A nanobody against sorbitol dehydrogenase from Chloroflexota

The surface that the binder covered on this sorbitol dehydrogenase consisted of one face of a helical stretch, a short strand and the loops beside it, near the start of the target sequence. The binder was a nanobody of 112 residues. All structures and binding effects described here were computed, and would need confirmation at the bench.

Target sequence: MDILVNNAGVIVVSPIEDVTPEDWDLIFDVNAKGLFFLSQIACVPMRKQSSGKIINMASGAGRTGDAYAAAYSASKATVMSITRCFAMAMGAYNVNVNGIAPGIVRTPFWDKLDDEFAQIFGNDPGDRWNEIAENVVLGRPGVAEDVVPMAIFLAGSGSDYITGQTYNVEGGIVMS

Starting nanobody: EVQLVESGGGLVQAGGSLRLSCVASGIPIRYYLMAWYRQPPGNERDWVATIQLGTIMYADSVKGRFTVSRDNAKNTLYLQMNSLEPEDTATYYCWDLRFDIWGQGTLVTVSS

Predicted starting complex, target first:
Amino acid sequence: MDILVNNAGVIVVSPIEDVTPEDWDLIFDVNAKGLFFLSQIACVPMRKQSSGKIINMASGAGRTGDAYAAAYSASKATVMSITRCFAMAMGAYNVNVNGIAPGIVRTPFWDKLDDEFAQIFGNDPGDRWNEIAENVVLGRPGVAEDVVPMAIFLAGSGSDYITGQTYNVEGGIVMS
Amino acid sequence: EVQLVESGGGLVQAGGSLRLSCVASGIPIRYYLMAWYRQPPGNERDWVATIQLGTIMYADSVKGRFTVSRDNAKNTLYLQMNSLEPEDTATYYCWDLRFDIWGQGTLVTVSS
Repeated sequence: MDILVNNAGVIVVSPIEDVTPEDWDLIFDVNAKGLFFLSQIACVPMRKQSSGKIINMASGAGRTGDAYAAAYSASKATVMSITRCFAMAMGAYNVNVNGIAPGIVRTPFWDKLDDEFAQIFGNDPGDRWNEIAENVVLGRPGVAEDVVPMAIFLAGSGSDYITGQTYNVEGGIVMS
Repeated sequence: EVQLVESGGGLVQAGGSLRLSCVASGIPIRYYLMAWYRQPPGNERDWVATIQLGTIMYADSVKGRFTVSRDNAKNTLYLQMNSLEPEDTATYYCWDLRFDIWGQGTLVTVSS
């Protein structure tokens, strides 16, 4: 096992008062608990071979929060902490553990989310994308192609002195 | 009640194939981390494969020979085992991370 990318994630959109224990458990079981234990499994061969790269997908929401995605935001902040913990534990075994915090990235997942927001707030589909694009410093939402080069860098030897870090790839929405 | 029930084990000749099933009751399996483990006779349980939201990992010893899949409509996790070797002889278990629950297991015997 040379490279693990923890990319699984789910979101439920609701105001804080409507968050249910079931939604909370879904989000945390997938975004945090699954990521932790999949990483634990991958660390067995990585420790034995004294090499490996783990890349955890966080989110800008894990840094800033989001009033309509509180459990999701909390889960993605948890991912950043897990990233640091595994980096500390695996450093002696020459294994790097890092994260990526994307901003607003247009994907099938996010298109479904935009439709849900449109139904909640009475907007037309796509209106949220336009609003998001106006607020991104680089003037557009991201696409998967914007995030992939960072993942490739973190998976390769160019990142051998980088561990425990989470990198923003977000077009200027989040500066941390 | 939450249950996992494995089936599809049996006796097979080396080089043969089997498909194991794990039917989940009382919990949905979509999205969630589930795994196959196996316990060779007289040995500890060994990890075989993990699936979460389309991400699949395999142990090096089975990579290329075994395939995990899920049928969400049937709430069933599958393990397709090809090119079976005598070293694959074990009781195979499915596992759900959320509840830390195991099935009863299904025995696979690979004869030379």

Residues are numbered sequentially along each chain, not by an antibody scheme. Every substitution was made in the binder, and each mutant was compared with the template, meaning the best design up to that point.

Y31R+L33F changed two CDR1 residues whose contacts were unknown, because the starting design could not be placed reliably on the target. The pair was a predicted loss for binding. The mutant had no dependable pose either, so neither the new charge nor the new ring could be blamed.

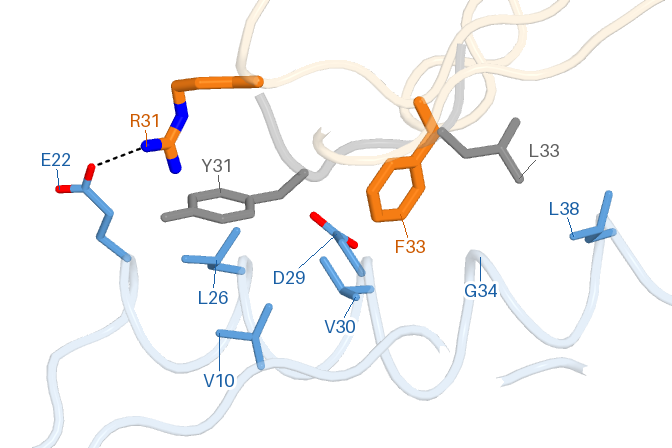
Y31R+L33F near target Val10, Leu26, Gly34 and Leu38, with old side chains in gray, new ones in orange and target residues in blue. In every panel, a dashed line is a polar contact in that particular model; a bond that most other predictions lack is treated as absent in the text.

R98K replaced a CDR3 arginine, likewise without known contacts. The prediction was tighter binding, and the mutant became the template. The nanobody now had a well-defined pose, with Lys98 forming a salt bridge to target Asp29. Both side chains are positive, so the difference probably lay in shape, with lysine's compact amino group fitting where arginine's broad guanidinium did not.

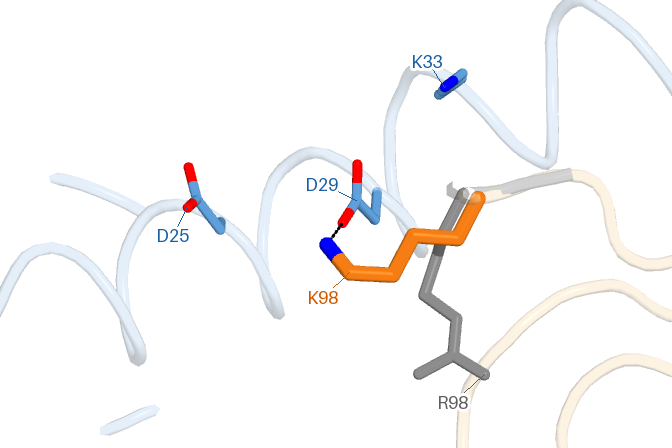
R98K with target Asp25, Asp29 and Lys33.

Q52L altered a CDR2 glutamine that lay against target Ala8 and hydrogen-bonded to the backbone of target Val30. This variant was expected to bind more strongly, and it was carried forward. Leu52 gave up the hydrogen bond but touched both Ala8 and Gly34, while binder Leu53 gained contact with Val30. Glycine leaves a shallow hollow on a helix, and covering it with a nonpolar side chain was probably worth more than the polar bond.

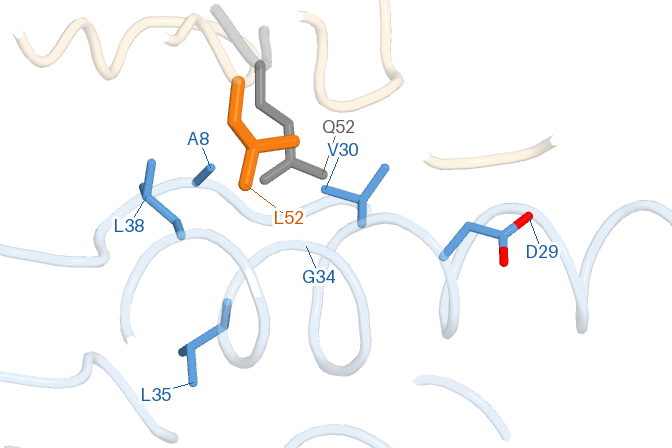
Q52L with target Ala8, Val30, Gly34 and Leu38.

M57I exchanged a CDR2 methionine that reached target Met1, Leu4, Leu38, Ile41 and Ala42. It was a computed gain for binding and entered the template. Ile57 touched only Met1 and Leu38, but binder Thr50 now met Ile41. The shorter, stiffer side chain may have let the surrounding residues settle against the helix. A longer list of contacts need not mean a better fit.

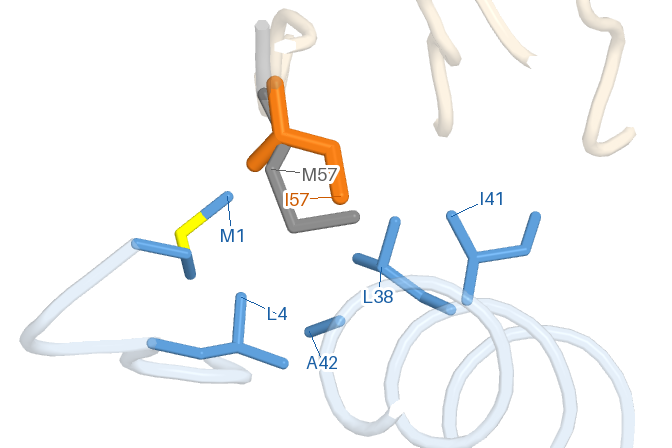
M57I with target Met1, Leu4, Leu38, Ile41 and Ala42.

I57M+F99N changed Ile57, which rested on target Met1 and Leu38, and CDR3 Phe99, which had no lasting target contact. Binding was modelled as far looser than the template's. Met57 regained its wider reach, but binder Leu33 lost target Phe37 and binder Thr50 lost target Ile41. Methionine had already fared worse here. Asn99 stayed clear of the target but may have added to the loss, perhaps by unsettling CDR3.

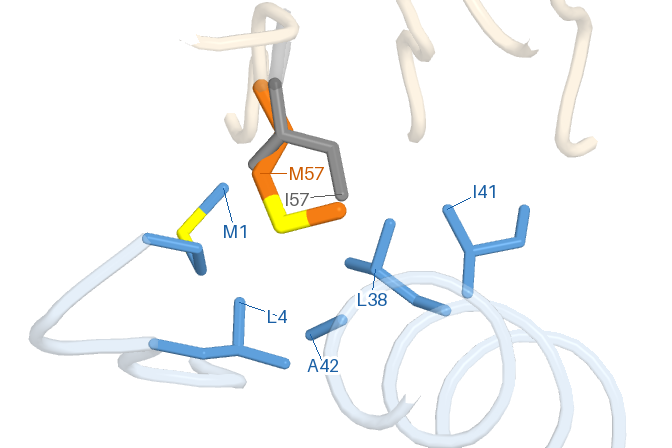
I57M with target Met1, Leu4, Leu38, Ile41 and Ala42.

K98N put a neutral amide in place of the lysine paired with target Asp29. The variant was predicted to show much weaker binding. It could no longer be placed with confidence. Asparagine is shorter and cannot form a salt bridge, which suggested that this charge pair helped anchor the nanobody.

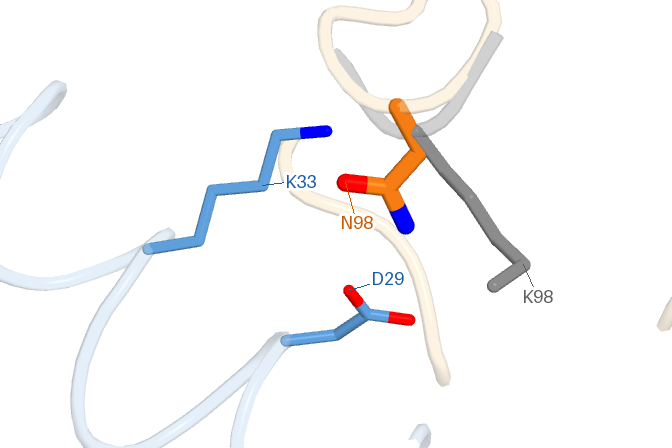
K98N overlaid on the template's pose, with target Asp29 and Lys33.

L33Y replaced the CDR1 leucine that sat against target Gly34, Phe37 and Leu38. This was a large predicted loss for binding, and no reliable pose remained. Leucine lay directly over the helix, where a rigid ring tipped with a hydroxyl probably had too little room.

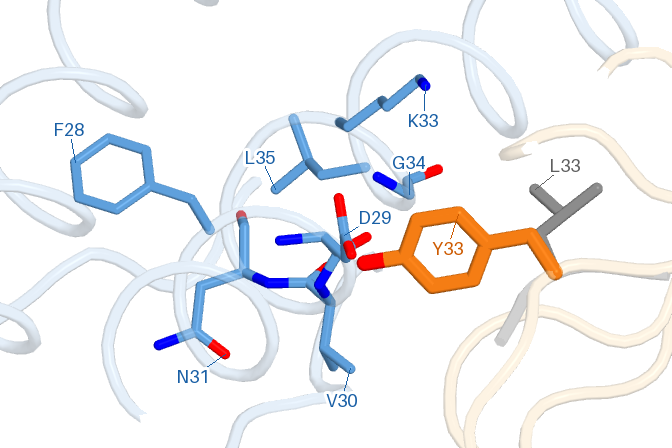
L33Y overlaid on the template's pose, with target Val30, Lys33, Gly34 and Leu35.

K98R returned arginine to the position that bridged to target Asp29. The model pointed to far looser binding, again without a trustworthy pose. Lysine had now been preferred to arginine in two backgrounds, so positive charge alone was apparently not enough.

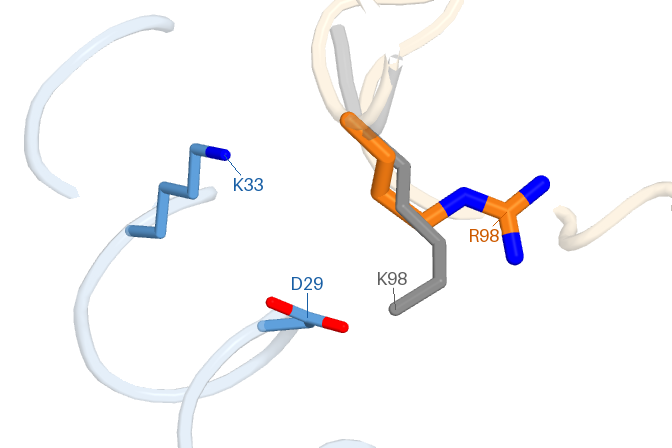
K98R overlaid on the template's pose, with target Asp29 and Lys33.

Y31V+L33T shrank two CDR1 residues: Tyr31, which lay on target Val10 and Leu26, and Leu33, which covered target Gly34, Phe37 and Leu38. The variant was expected to bind much more weakly. Its position on the target became uncertain. Both substitutions removed hydrophobic surface, but this mutant could not show which mattered more.

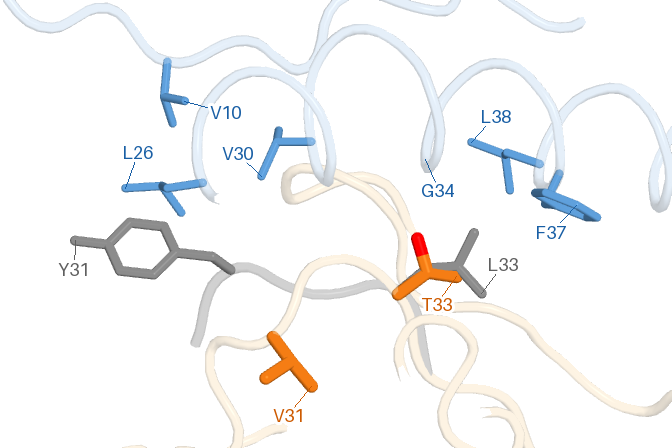
Y31V+L33T overlaid on the template's pose, with target Val10, Leu26, Gly34, Phe37 and Leu38.

T50E introduced a charge at a CDR2 threonine that touched target Leu38 and Ile41. It was a large computed loss for binding and left no well-defined pose. A longer, charged side chain would have been pressed against nonpolar residues, probably giving up its surrounding water with no partner to compensate.

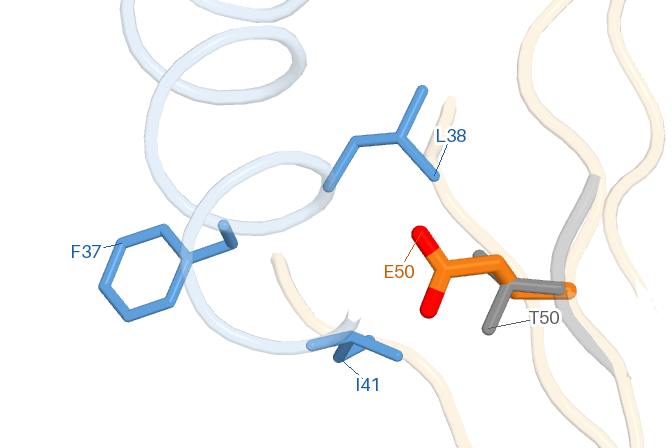
T50E overlaid on the template's pose, with target Phe37, Leu38 and Ile41.

L97A trimmed the CDR3 leucine that leaned on target Lys33 and Phe37. Predicted binding was far looser than the template's. Ala97 and Lys98 both made backbone hydrogen bonds to target Lys33, and binder Leu52 reached target Leu38, but the leucine's packing was gone. The new contacts apparently could not make up for covering the phenylalanine ring and the aliphatic stem of the target lysine.

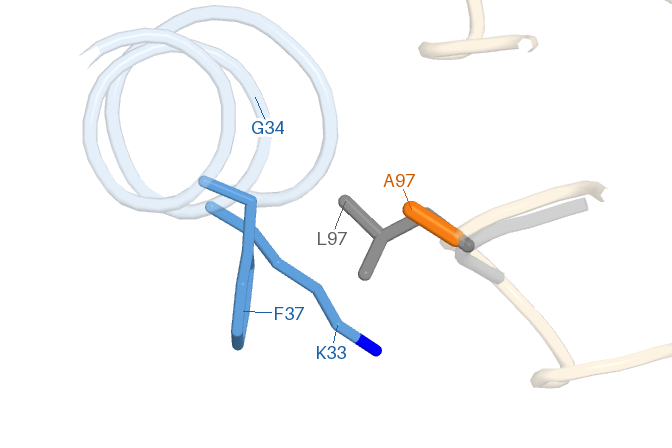
L97A with target Lys33, Gly34 and Phe37.

G54D+T55L changed neighbours in CDR2, where Gly54 had no persistent target contact and Thr55 touched target Leu38. The variant was expected to bind more strongly and became the template. Leu55 spanned target Ala8 and Leu38, while Asp54 stayed off the target. Binder Leu33 lost Phe37 and binder Thr50 lost Ile41, so those contacts were evidently dispensable. The added hydrophobic packing was a plausible cause of the gain, although an effect of Asp54 on the loop could not be excluded.

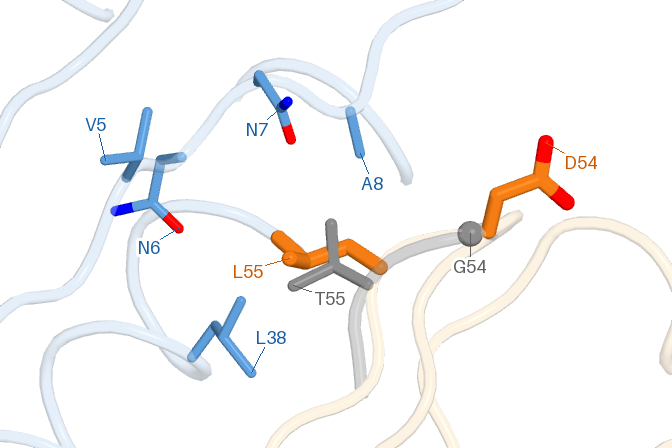
G54D+T55L with target Asn6, Asn7, Ala8 and Leu38.

Y32S+D100N replaced CDR1 Tyr32, which lay against target Leu26 and Asp29, and CDR3 Asp100, which made no regular contact. The pair was a predicted gain for binding, and both substitutions were kept. Neither new residue touched the target consistently, and binder Leu53 lost target Gly9, so the contacts did not explain the result. Removing the ring may have eased crowding, or removing a negative charge may have suited the approach to Asp29, but neither was tested alone.

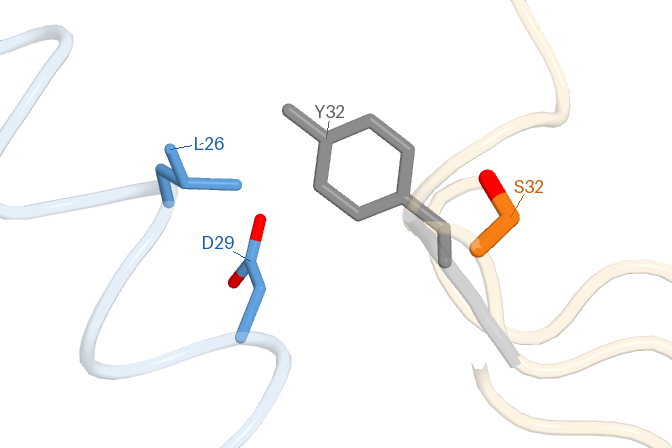
Y32S with target Leu26 and Asp29.

L55F enlarged the CDR2 leucine that spanned target Ala8 and Leu38. Binding was modelled as far looser than the template's. Phe55 touched Asn7 and Ala8 but no longer Leu38, and binder Leu53 lost Ala8. The ring seemed to turn toward the target loop and away from the helix, disturbing its neighbour as it did so.

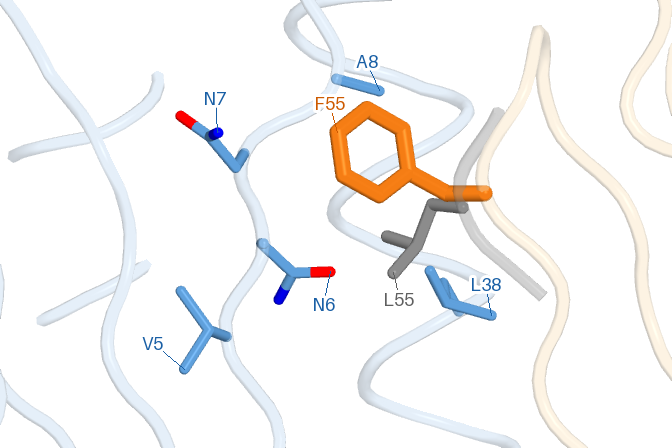
L55F with target Asn7, Ala8 and Leu38.

Y58P+L97F changed CDR2 Tyr58, which only grazed target Met1, and Leu97, which rested on target Lys33 and Phe37. The variant was predicted to show much weaker binding. Both new residues kept the same partners, and binder Ile57 gained target Leu4, so the contacts offered no explanation. Proline may have strained the backbone, or the ring may have fitted poorly, but the two effects could not be separated.

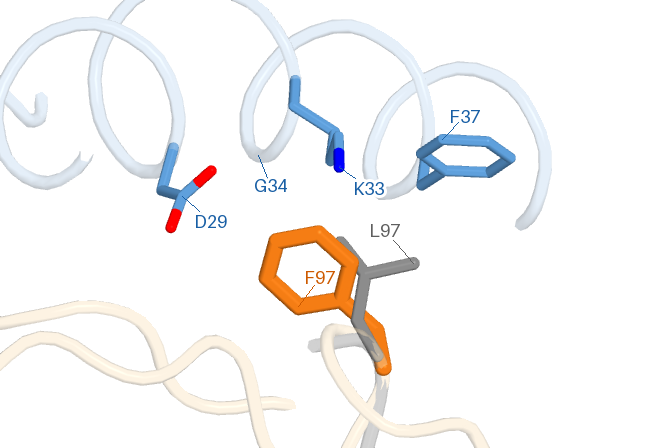
L97F with target Lys33, Gly34 and Phe37.

L33T+L52H made two leucines more polar: Leu33, on target Gly34 and Leu38, and Leu52, on target Ala8, Val30 and Gly34. The pair was a computed loss for binding. Thr33 merely brushed Gly34. His52 hydrogen-bonded to the Val30 backbone and touched Val30, Gly34 and Leu38, but left Ala8. Binder Leu53 and Leu55 picked up target Gly9 and Asn6, respectively. As with Gln52, the hydrogen bond came with a poorer design, though the thinner packing at position 33 could equally have been responsible.

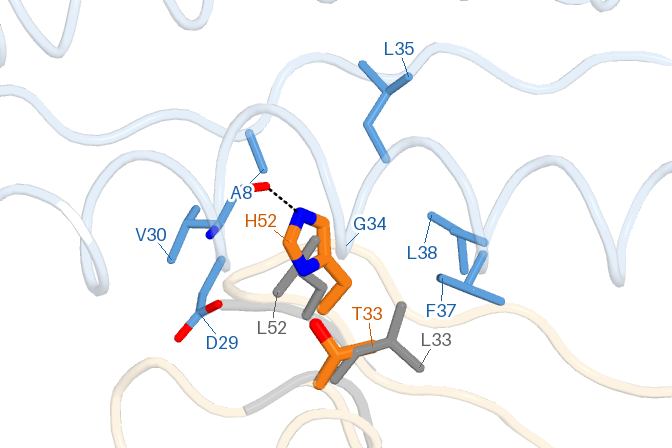
L33T+L52H with target Ala8, Val30, Gly34 and Leu38.

Y31V on its own shortened the tyrosine that lay on target Val10 and Leu26. Predicted binding was on par with the template, which stayed unchanged. Val31 kept Leu26 and lost Val10, so the ring's extra reach seemed to add little. This made Thr33 the likelier source of the loss in Y31V+L33T, although that mutant had a different template.

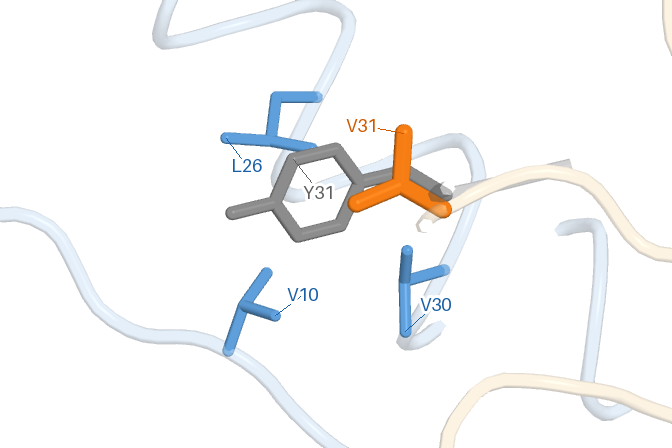
Y31V with target Val10, Leu26 and Val30.

L53F placed a ring at the CDR2 leucine that touched target Ala8 and Val30. The variant was expected to bind more weakly. Phe53 left both residues for Val10, while binder Leu33 regained target Phe37 and binder Ile57 reached target Leu4. The ring was probably too bulky for the space between loop and helix, and the contacts gained elsewhere did not compensate.

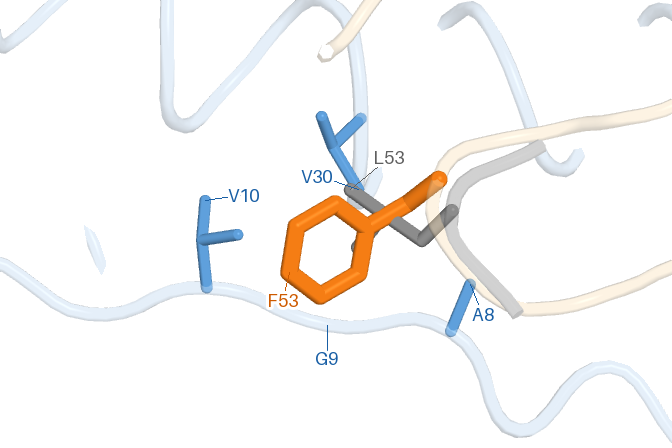
L53F with target Ala8, Gly9, Val10 and Val30.

The best design overall was the template produced by Y32S+D100N, which differed from the start by Y32S+Q52L+G54D+T55L+M57I+R98K+D100N. It was predicted to bind far better than the starting nanobody, and its interface was modelled with confidence.

Final nanobody: EVQLVESGGGLVQAGGSLRLSCVASGIPIRYSLMAWYRQPPGNERDWVATILLDLIIYADSVKGRFTVSRDNAKNTLYLQMNSLEPEDTATYYCWDLKFNIWGQGTLVTVSS

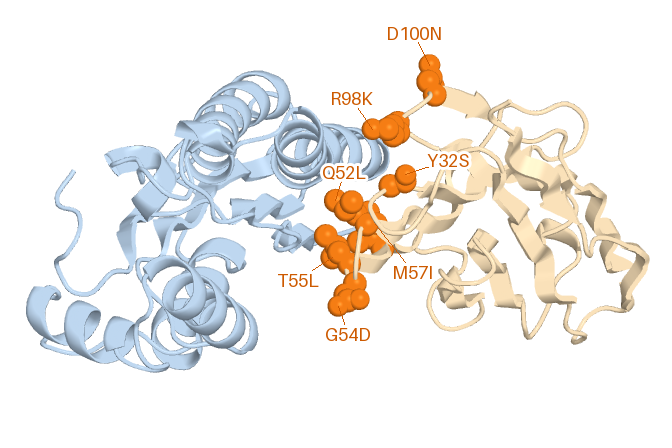
The whole final complex, with the target in pale blue, the binder in pale orange and side chains that differ from the start as orange spheres.

Taken together, the predictions favored a mostly aliphatic binder surface with one well-placed charge. CDR2 supplied much of the packing: Leu52, Leu53 and Leu55 gathered around target Ala8 and reached across to Val30, Gly34 and Leu38 on the helix, while Ile57 and the small, uncharged Thr50 also met Leu38. Leu33 covered target Gly34 and Leu38, and Leu97 covered target Lys33 and Phe37. Position 98 called specifically for lysine, paired with target Asp29. Position 31 accepted either tyrosine or valine against target Leu26. In the framework, Trp47 touched target Met1 and Ile41, and Asp60 hydrogen-bonded to the Met1 backbone, but neither was varied.

The predictions argued against aromatic rings at binder positions 33, 53 and 55, glutamate at 50, methionine at 57, alanine at 97, and arginine or asparagine at 98. They also favored leucine over glutamine at 52, even at the cost of a hydrogen bond. On this surface, medium-sized branched side chains that fitted closely were generally preferred to bulkier or more polar ones.